Researcher: One aspartate on a helix of the target meets several binder side chains at once. The target is a calponin-homology (CH) domain-containing protein from Rhabditida, and the binder is a nanobody, numbered sequentially.

Target: MAARTNMFKQMDRVNSSTSPRLMNPNSIKDALLRWVQSRIQGYPNVNVTNFSSSWADGMAFCALIHRFAPDAFDFNKLDAKNRRQNFELAFRVAEEHGICPLLEVDDMILMGDRPDWKCVFTYVQCFYKQFRDHP

Starting nanobody: QVQLVEYGGGSVQAGGYLRLSCVASGSISSIFRMGWYRQAPGKERELVASIYISGGTVYADSVKGRFTISRDNAKNTVYLQMNSLKPEDTAVYYCAARYDLSRSSKYWGQGTQVTVSS

Modelled complex:
């Protein structure tokens, strides 16, 4: 079925193909980006345009998990400057909701403003897999 | 069940080099992240370097430019090349691994001693 893709099996080929039937690696990356953008629409001061710098302060992870767990914390009390706290909160809440904690907070902090996009992409695919059927 | 074994520890004079390896054995499907940590006497364990299955690497500021982490995915082995060693690098070095399976725990090796004399 062309609409359903195992994104984990295609991770190593994200940037190598044209888009003949909607399933080339660039189409998969773009589709996941659009899914994230759709799910976090309305969250203030969060603008996701990539899988690297857009995630560097942890606010995008907080917005994404909060969309699916709105009672877990008050998003409006968060501060983009508190990067470590944001990562710790998002990754903990995500794990409580069935998402394997693939990223380490210390790694994200040390990667700074441009975290490794493949690592972020892989972790965000876990959100999609977990919540793709969520209303 | 996963076992991690560190190799390559030892004693060396300041300015020298060592290469550590961490071999993962047992039932393994894939390893998403492997990292090196160290613990000096009287101090807490700290991150030294990590490498993700993607090839992405992370280094503590204290070792940047001196240490290089690398990975042989076919052997599930991670290496730590340690150059320009300083007495402050003296510690027990541990490797750790995290899998892309639904596991929340990290797996730790038993550690290997690195001693750098002045």
């Amino acid at each position: 079925m062309a609409a359903r893709t195992n994104m984990f099996k295609q991770m190593d080929r994200v940037n190598s193909s044209t888009s003949p039937r909607l399933m080339n690696p660039n189409s998969i990356k773009d589709a996941l980006l659009r899914w994230v953008q759709s799910r976090i629409q309305g969250y203030p001061n969060v603008n996701v345009t990539n899988f690297s710098s857009s995630w560097a302060d942890g606010m995008a992870f907080c917005a994404l998990i909060h969309r699916f767990a709105p009672d877990a914390f008050d998003f409006n009390k968060l501060d983009a400057k508190n990067r470590r706290q944001n990562f710790e909160l998002a990754f903990r809440v995500a794990e409580e909701h069935g998402i394997c904690p693939l990223l380490e907070v210390d790694d994200m902090i040390l990667m700074g403003d441009r975290p490794d996009w493949k690592c972020v992409f892989t972790y965000v695919q876990c959100f999609y897999k977990q919540f793709r059927d969520h209303p | 069940q996963v076992q991690l074994v560190e190799y390559g520890g030892g004693s060396v004079q300041a300015g020298g080099y060592l290469r550590l390896s961490c071999v993962a054995s047992g039932s393994i499907s894939s390893i998403f992240r492997m990292g090196w940590y160290r613990q000096a006497p009287g101090k807490e364990r700290e991150l030294v370097a990590s490498i993700y299955i993607s090839g992405g690497t992370v280094y503590a500021d204290s070792v940047k430019g001196r240490f290089t982490i690398s990975r042989d995915n076919a052997k599930n082995t991670v290496y730590l090349q340690m150059n320009s060693l300083k007495p402050e690098d003296t510690a027990v070095y541990y490797c750790a691994a995290r899998y892309d399976l639904s596991r929340s725990s990290k797996y730790w090796g038993q550690g290997t001693q690195v001693t750098v004399s002045s």

Modeller: That is target Asp107, which forms a salt bridge with binder Arg33 and hydrogen bonds with binder Ser50 and Tyr52. Nearby, target Glu104 pairs with binder Arg98 and Lys106. All structures here are computed, and binding effects are predicted from them, not measured.

Researcher: Which binds more strongly, R98Y+R103M or the starting design?

Modeller: The starting design is predicted to, and remains the incumbent. In CDR3, Arg98 bridges to target Glu104, hydrogen-bonds to the Pro101 backbone and rests against Pro101 and Leu102. Tyrosine merely lies against Glu104. Binder position 103 grazes target Cys100 either way, so losing Arg98 is the likelier cause.

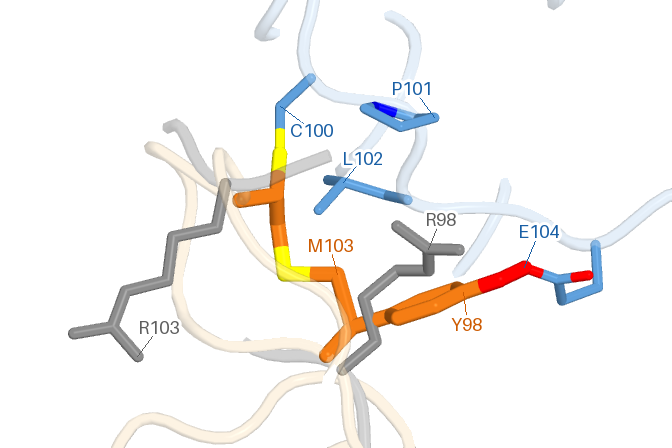
R98Y+R103M, with old side chains gray, new ones orange, and target Cys100, Pro101, Leu102 and Glu104 blue. The close-ups each come from a single predicted structure, whose polar contacts are dashed; the description keeps to bonds found in a majority of the models.

Researcher: Would Y59S disrupt binding?

Modeller: No, predicted binding looks undisturbed. This CDR2 position only brushes target Leu110, with or without its ring.

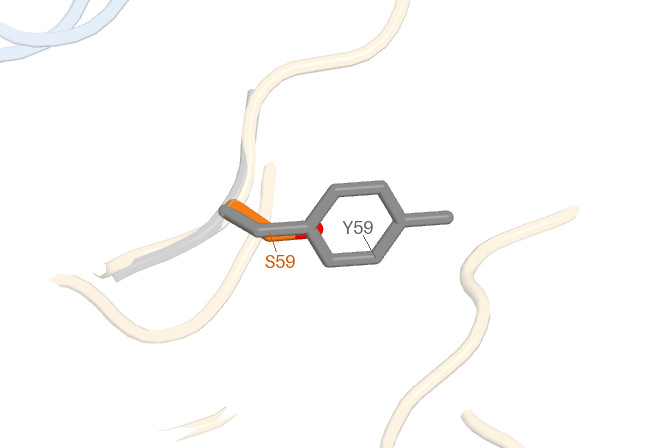
Y59S, with no target residue close enough to draw.

Researcher: Should we expect L101V+R103W to bind less well?

Modeller: No, comparable binding is expected. Valine, like leucine, hardly reaches target Cys100. Tryptophan trades a glancing Cys100 contact for packing against target Gly98, without evident benefit.

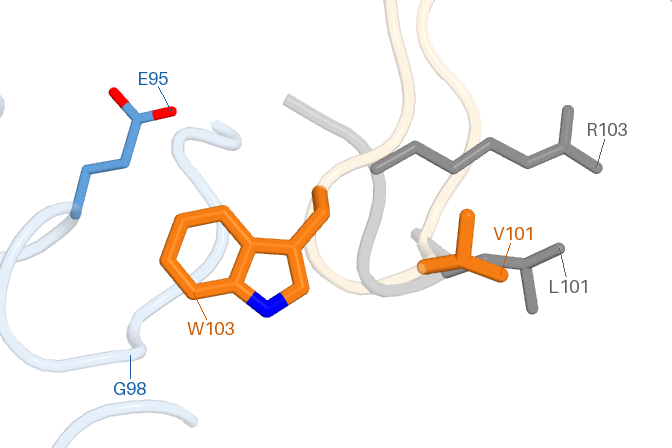
L101V+R103W near target Glu95 and Gly98.

Researcher: How does binding shift, if at all, with Y52R+V58H?

Modeller: It shifts sharply downward in the prediction. In CDR2, Tyr52 hydrogen-bonds to target Asp107 and contacts Leu103 and Cys119, while binder Val58 covers target Asp107, Leu110 and Met111. The candidate cannot be placed reliably, so its contacts are unknown. More polar side chains may suit this partly greasy patch poorly, but neither mutation can be singled out.

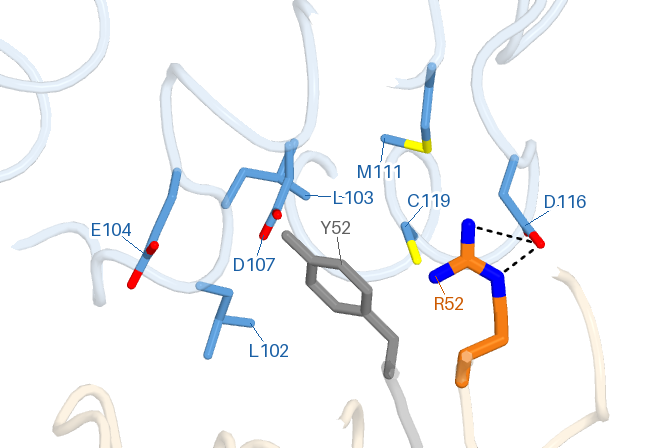
Y52R among target residues including Leu103, Asp107, Met111 and Cys119.

Researcher: How does S54H+L101F rank against the incumbent?

Modeller: The candidate is predicted to be stronger and becomes the incumbent. His54 in CDR2 leans on target Lys118, as serine does, and binder Phe101 only skims target Cys100 and Lys129. Binder Lys106 adds packing against target Glu104. These small differences don't clearly explain the gain or which mutation supplies it.

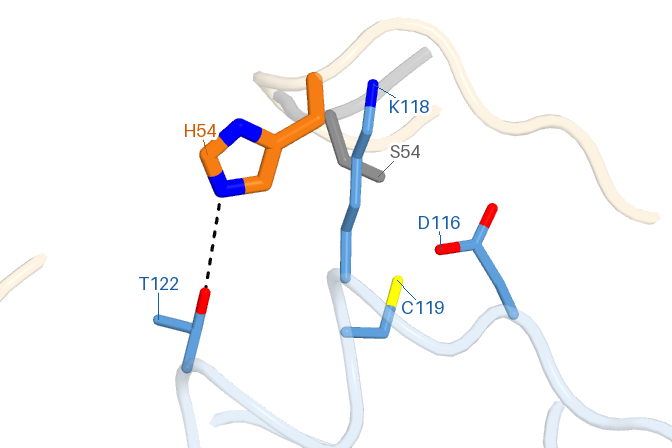
S54H beside target Asp116, Lys118, Cys119 and Thr122.

Researcher: Would D100L impair binding?

Modeller: No, it enhances predicted binding and is carried forward. Binder Asp100 in CDR3 scarcely meets target Leu102, whereas leucine settles against it. Binder Tyr52 also gains contact with target Met111. Replacing a charge with a hydrocarbon beside a leucine plausibly improves hydrophobic burial.

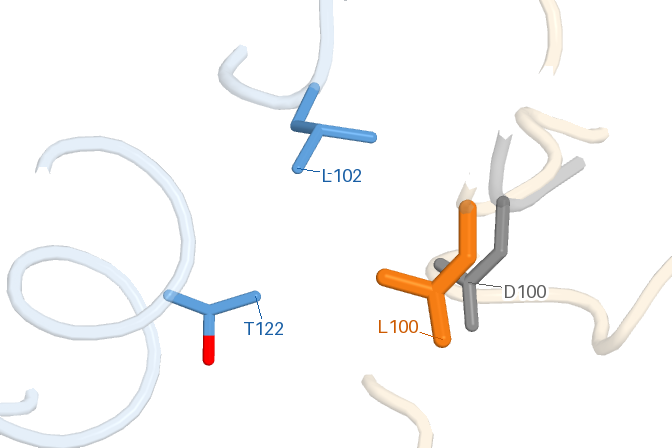
D100L with target Leu102 and Thr122.

Researcher: Would you anticipate weaker binding from Y99I+S104R?

Modeller: No, similar binding is anticipated, so the incumbent stays. Both CDR3 positions remain peripheral: 99 grazes target Leu102, and Cys100 too as isoleucine, while 104 grazes target Pro101 either way.

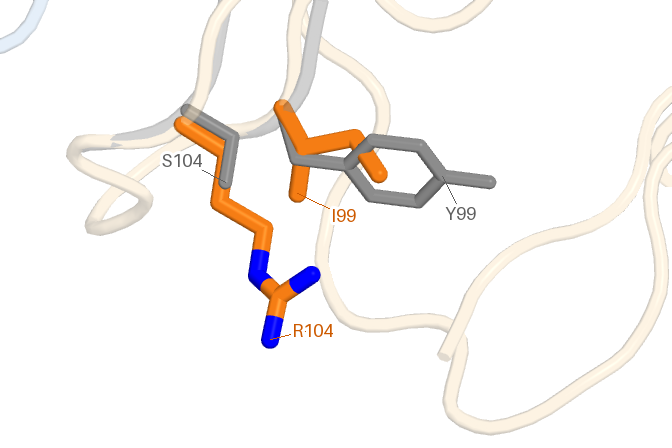
Y99I+S104R, with no target residue near enough to show.

Researcher: Does F32P+R98Y move binding either way?

Modeller: Predicted binding moves downward. Phe32 in CDR1 spans target Leu102 and Thr122, but proline keeps only Leu102. Binder Tyr98 hydrogen-bonds to target Glu104, yet lacks arginine's salt bridge and backbone bond. The nanobody repositions, giving its Arg33 new contacts while its Leu47 and Tyr52 lose some. Either mutation could contribute.

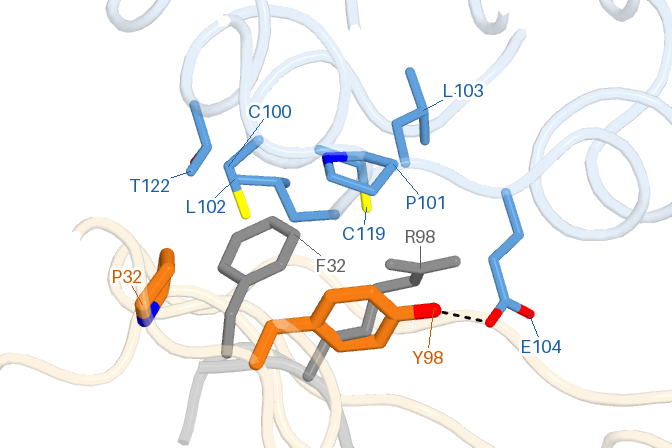
F32P+R98Y with target residues including Pro101, Leu102, Glu104 and Thr122.

Researcher: Which is stronger, S50G or the incumbent?

Modeller: Neither; their predicted binding looks equivalent. Glycine gives up the hydrogen bond to target Asp107, and binder Val58 loses target Leu110. That bond seems dispensable, perhaps because the aspartate has other partners. The binder keeps Ser50.

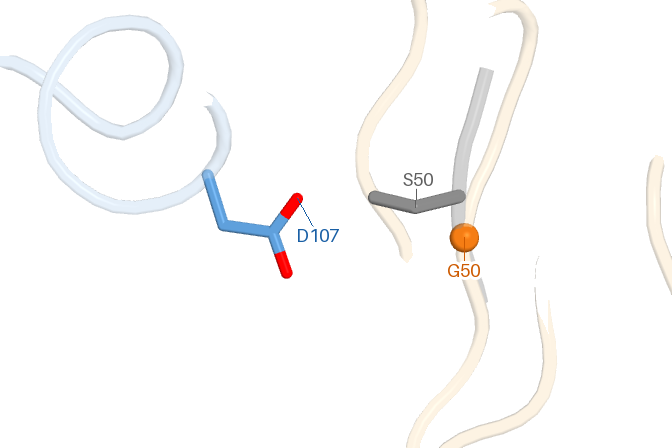
S50G beside target Asp107.

Researcher: Would S50G+V58I disrupt binding?

Modeller: No, modelled binding holds steady. The same hydrogen bond goes, and binder Tyr52 loses target Met111. Isoleucine covers target Asp107, Leu110 and Met111 just as valine does.

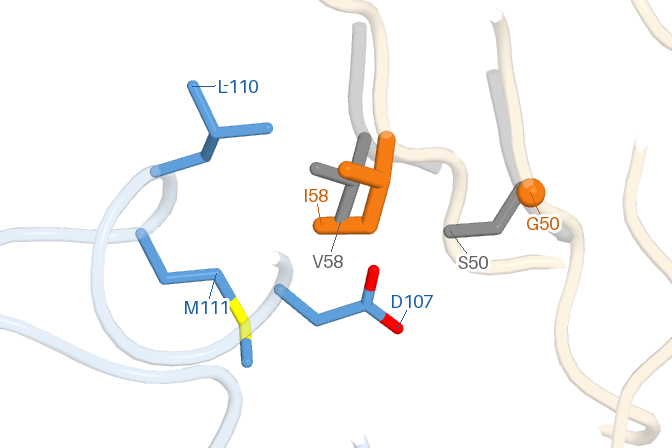
S50G+V58I with target Asp107, Leu110 and Met111.

Researcher: Is G56F expected to bind less well?

Modeller: No, better binding is expected, and it becomes the incumbent. Gly56 in CDR2 hardly reaches target Asp116, while phenylalanine lies against both Asp116 and Met111. Aromatic rings pack well with methionine, which probably outweighs binder His54 losing contact with target Cys119.

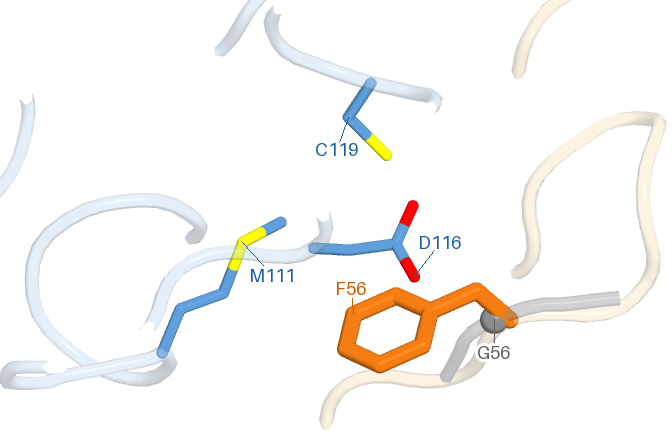
G56F with target Met111, Asp116 and Cys119.

Researcher: What shift, if any, comes with Y99S+R103L?

Modeller: None is predicted. Binder position 99 still only skims target Leu102. In the incumbent, Arg103 touches target Gly98 and hydrogen-bonds to its backbone. Leucine loses that bond but contacts both Gly98 and Cys100, and binder Arg98 gains target Leu102, possibly an even trade.

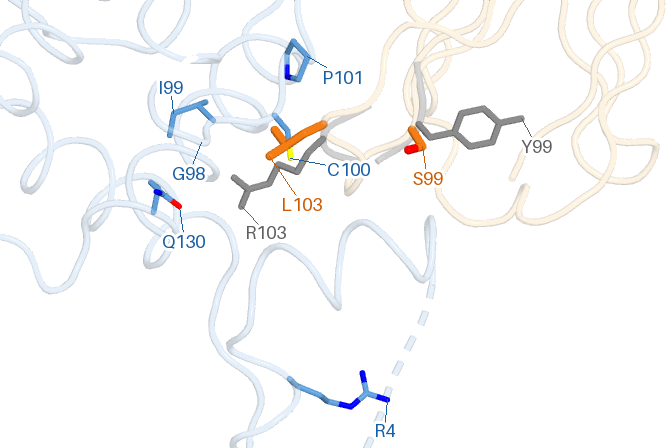
Y99S+R103L near target residues including Gly98, Cys100 and Pro101.

Researcher: Rank S50Y against the incumbent.

Modeller: The incumbent is predicted to bind far more strongly. Tyrosine still hydrogen-bonds to target Asp107 and also presses against it, but the nanobody moves. Although its Phe32 and Arg33 gain contacts, its Leu47 loses target Asp106, its Tyr52 loses target Met111, and its His54 loses a hydrogen bond to target Asp116. Since glycine is tolerated here, the ring is probably too bulky.

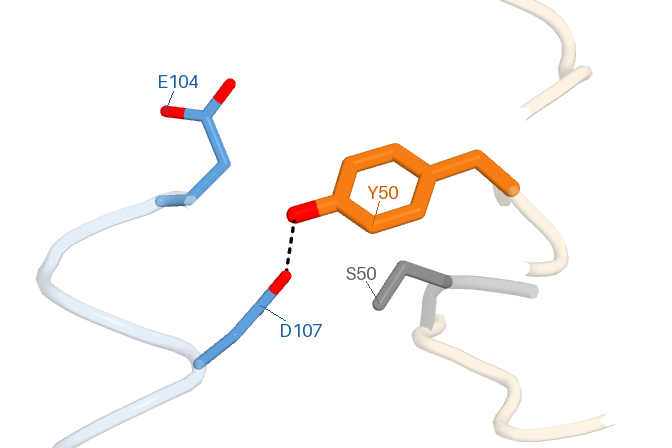
S50Y beside target Glu104 and Asp107.

Researcher: Would V58L disturb binding?

Modeller: No, computed binding is about the same. Leucine keeps valine's contacts with target Asp107, Leu110 and Met111, suggesting this patch accepts various branched hydrocarbons.

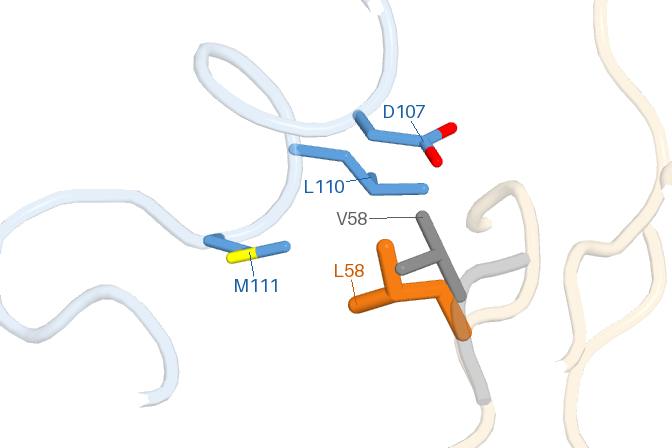
V58L with target Asp107, Leu110 and Met111.

Researcher: Should we anticipate weaker binding with R103F?

Modeller: No, comparable binding is predicted. The ring rests on target Cys100, replacing arginine's packing and backbone bond at target Gly98, which therefore seem inessential.

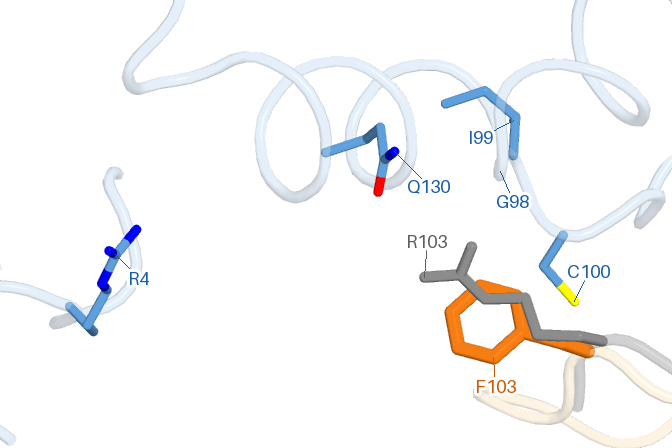
R103F near target residues including Gly98, Cys100 and Gln130.

Researcher: How does binding respond to R33Y+Y52F?

Modeller: It falls steeply in the prediction. Binder Tyr33 still touches target Glu104 but cannot form arginine's salt bridge to Asp107. Binder Phe52 keeps the ring's packing but lacks the hydroxyl that bonds to that aspartate, and binder Val58 loses contact with it too. Despite added packing elsewhere, depriving an enclosed carboxylate of polar partners is probably costly, though each mutation's share is unknown.

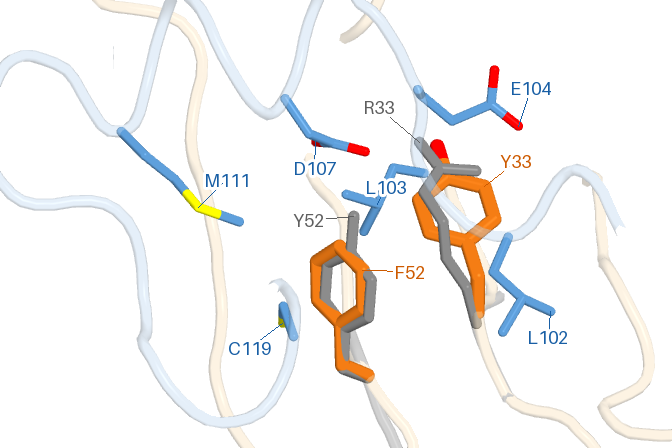
R33Y+Y52F with target residues including Glu104, Asp107, Met111 and Cys119.

Researcher: Which binds more strongly, R103L alone or the incumbent?

Modeller: Neither; they are predicted to be equivalent. Leucine again exchanges the backbone bond to target Gly98 for added packing on target Cys100.

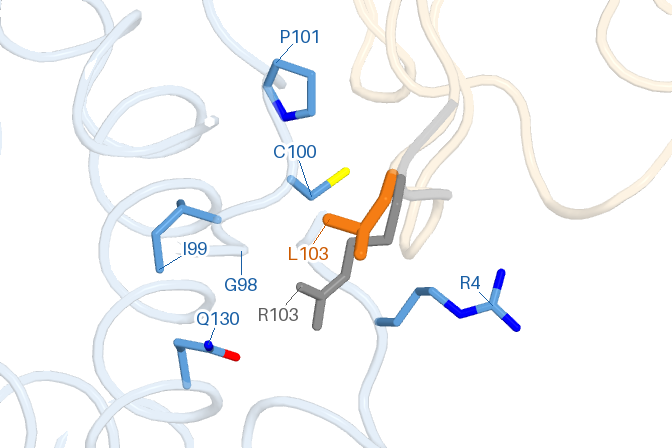
R103L near target residues including Gly98, Ile99 and Cys100.

Researcher: Would M34V+F101Y disrupt binding?

Modeller: No, predicted binding looks undisturbed. Position 34 in CDR1 has no lasting target contact either way. Binder position 101 stays marginal, brushing target Arg4 and Cys100 as phenylalanine, or Thr5 and Lys129 as tyrosine.

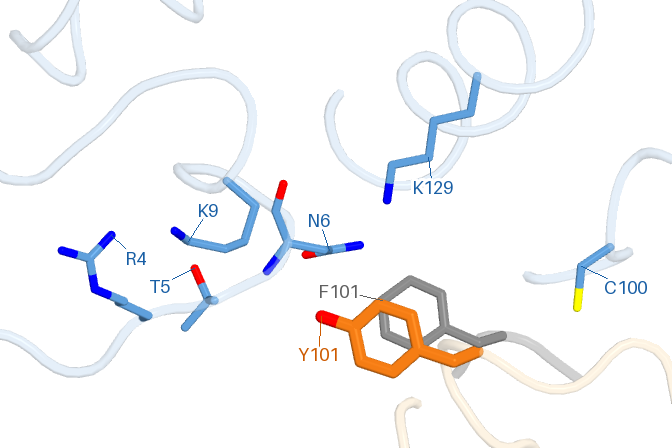
F101Y near target residues including Arg4, Thr5, Cys100 and Lys129.

Researcher: Which design is best overall?

Modeller: The incumbent carrying S54H+G56F+D100L+L101F. It is predicted to bind far better than the start, and its interface is modelled with confidence.

Final nanobody: QVQLVEYGGGSVQAGGYLRLSCVASGSISSIFRMGWYRQAPGKERELVASIYIHGFTVYADSVKGRFTISRDNAKNTVYLQMNSLKPEDTAVYYCAARYLFSRSSKYWGQGTQVTVSS

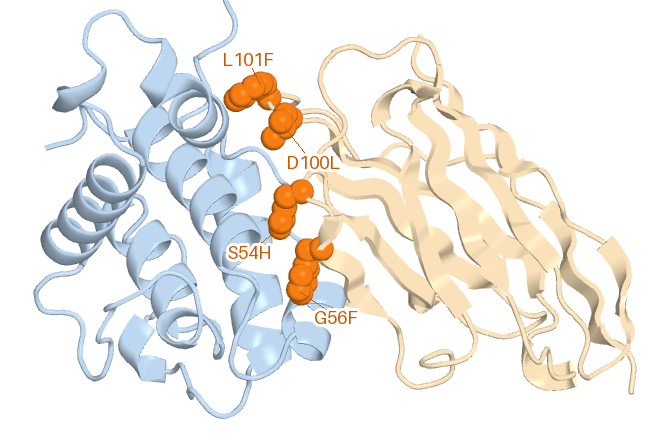
The whole final complex, with the target pale blue, the binder pale orange and side chains that differ from the start as orange spheres.

Researcher: What does this target want from a binder?

Modeller: The predictions favor polar partners for its acidic residues: binder Arg33 and Tyr52 for target Asp107, and binder Arg98 and Lys106 for target Glu104. Around these they favor hydrophobic cover, with binder Phe32 and Leu100 on target Leu102, binder Phe56 on target Met111, and a branched hydrocarbon at binder position 58. Binder His54 and Phe101 are supported only as a pair.

They also favor keeping binder position 50 small, and avoiding combinations that remove the binder's Arg33, Tyr52 or Arg98, even when new packing appears. The substitutions tried at peripheral binder positions 34, 59, 99, 103 and 104 offer no predicted gain.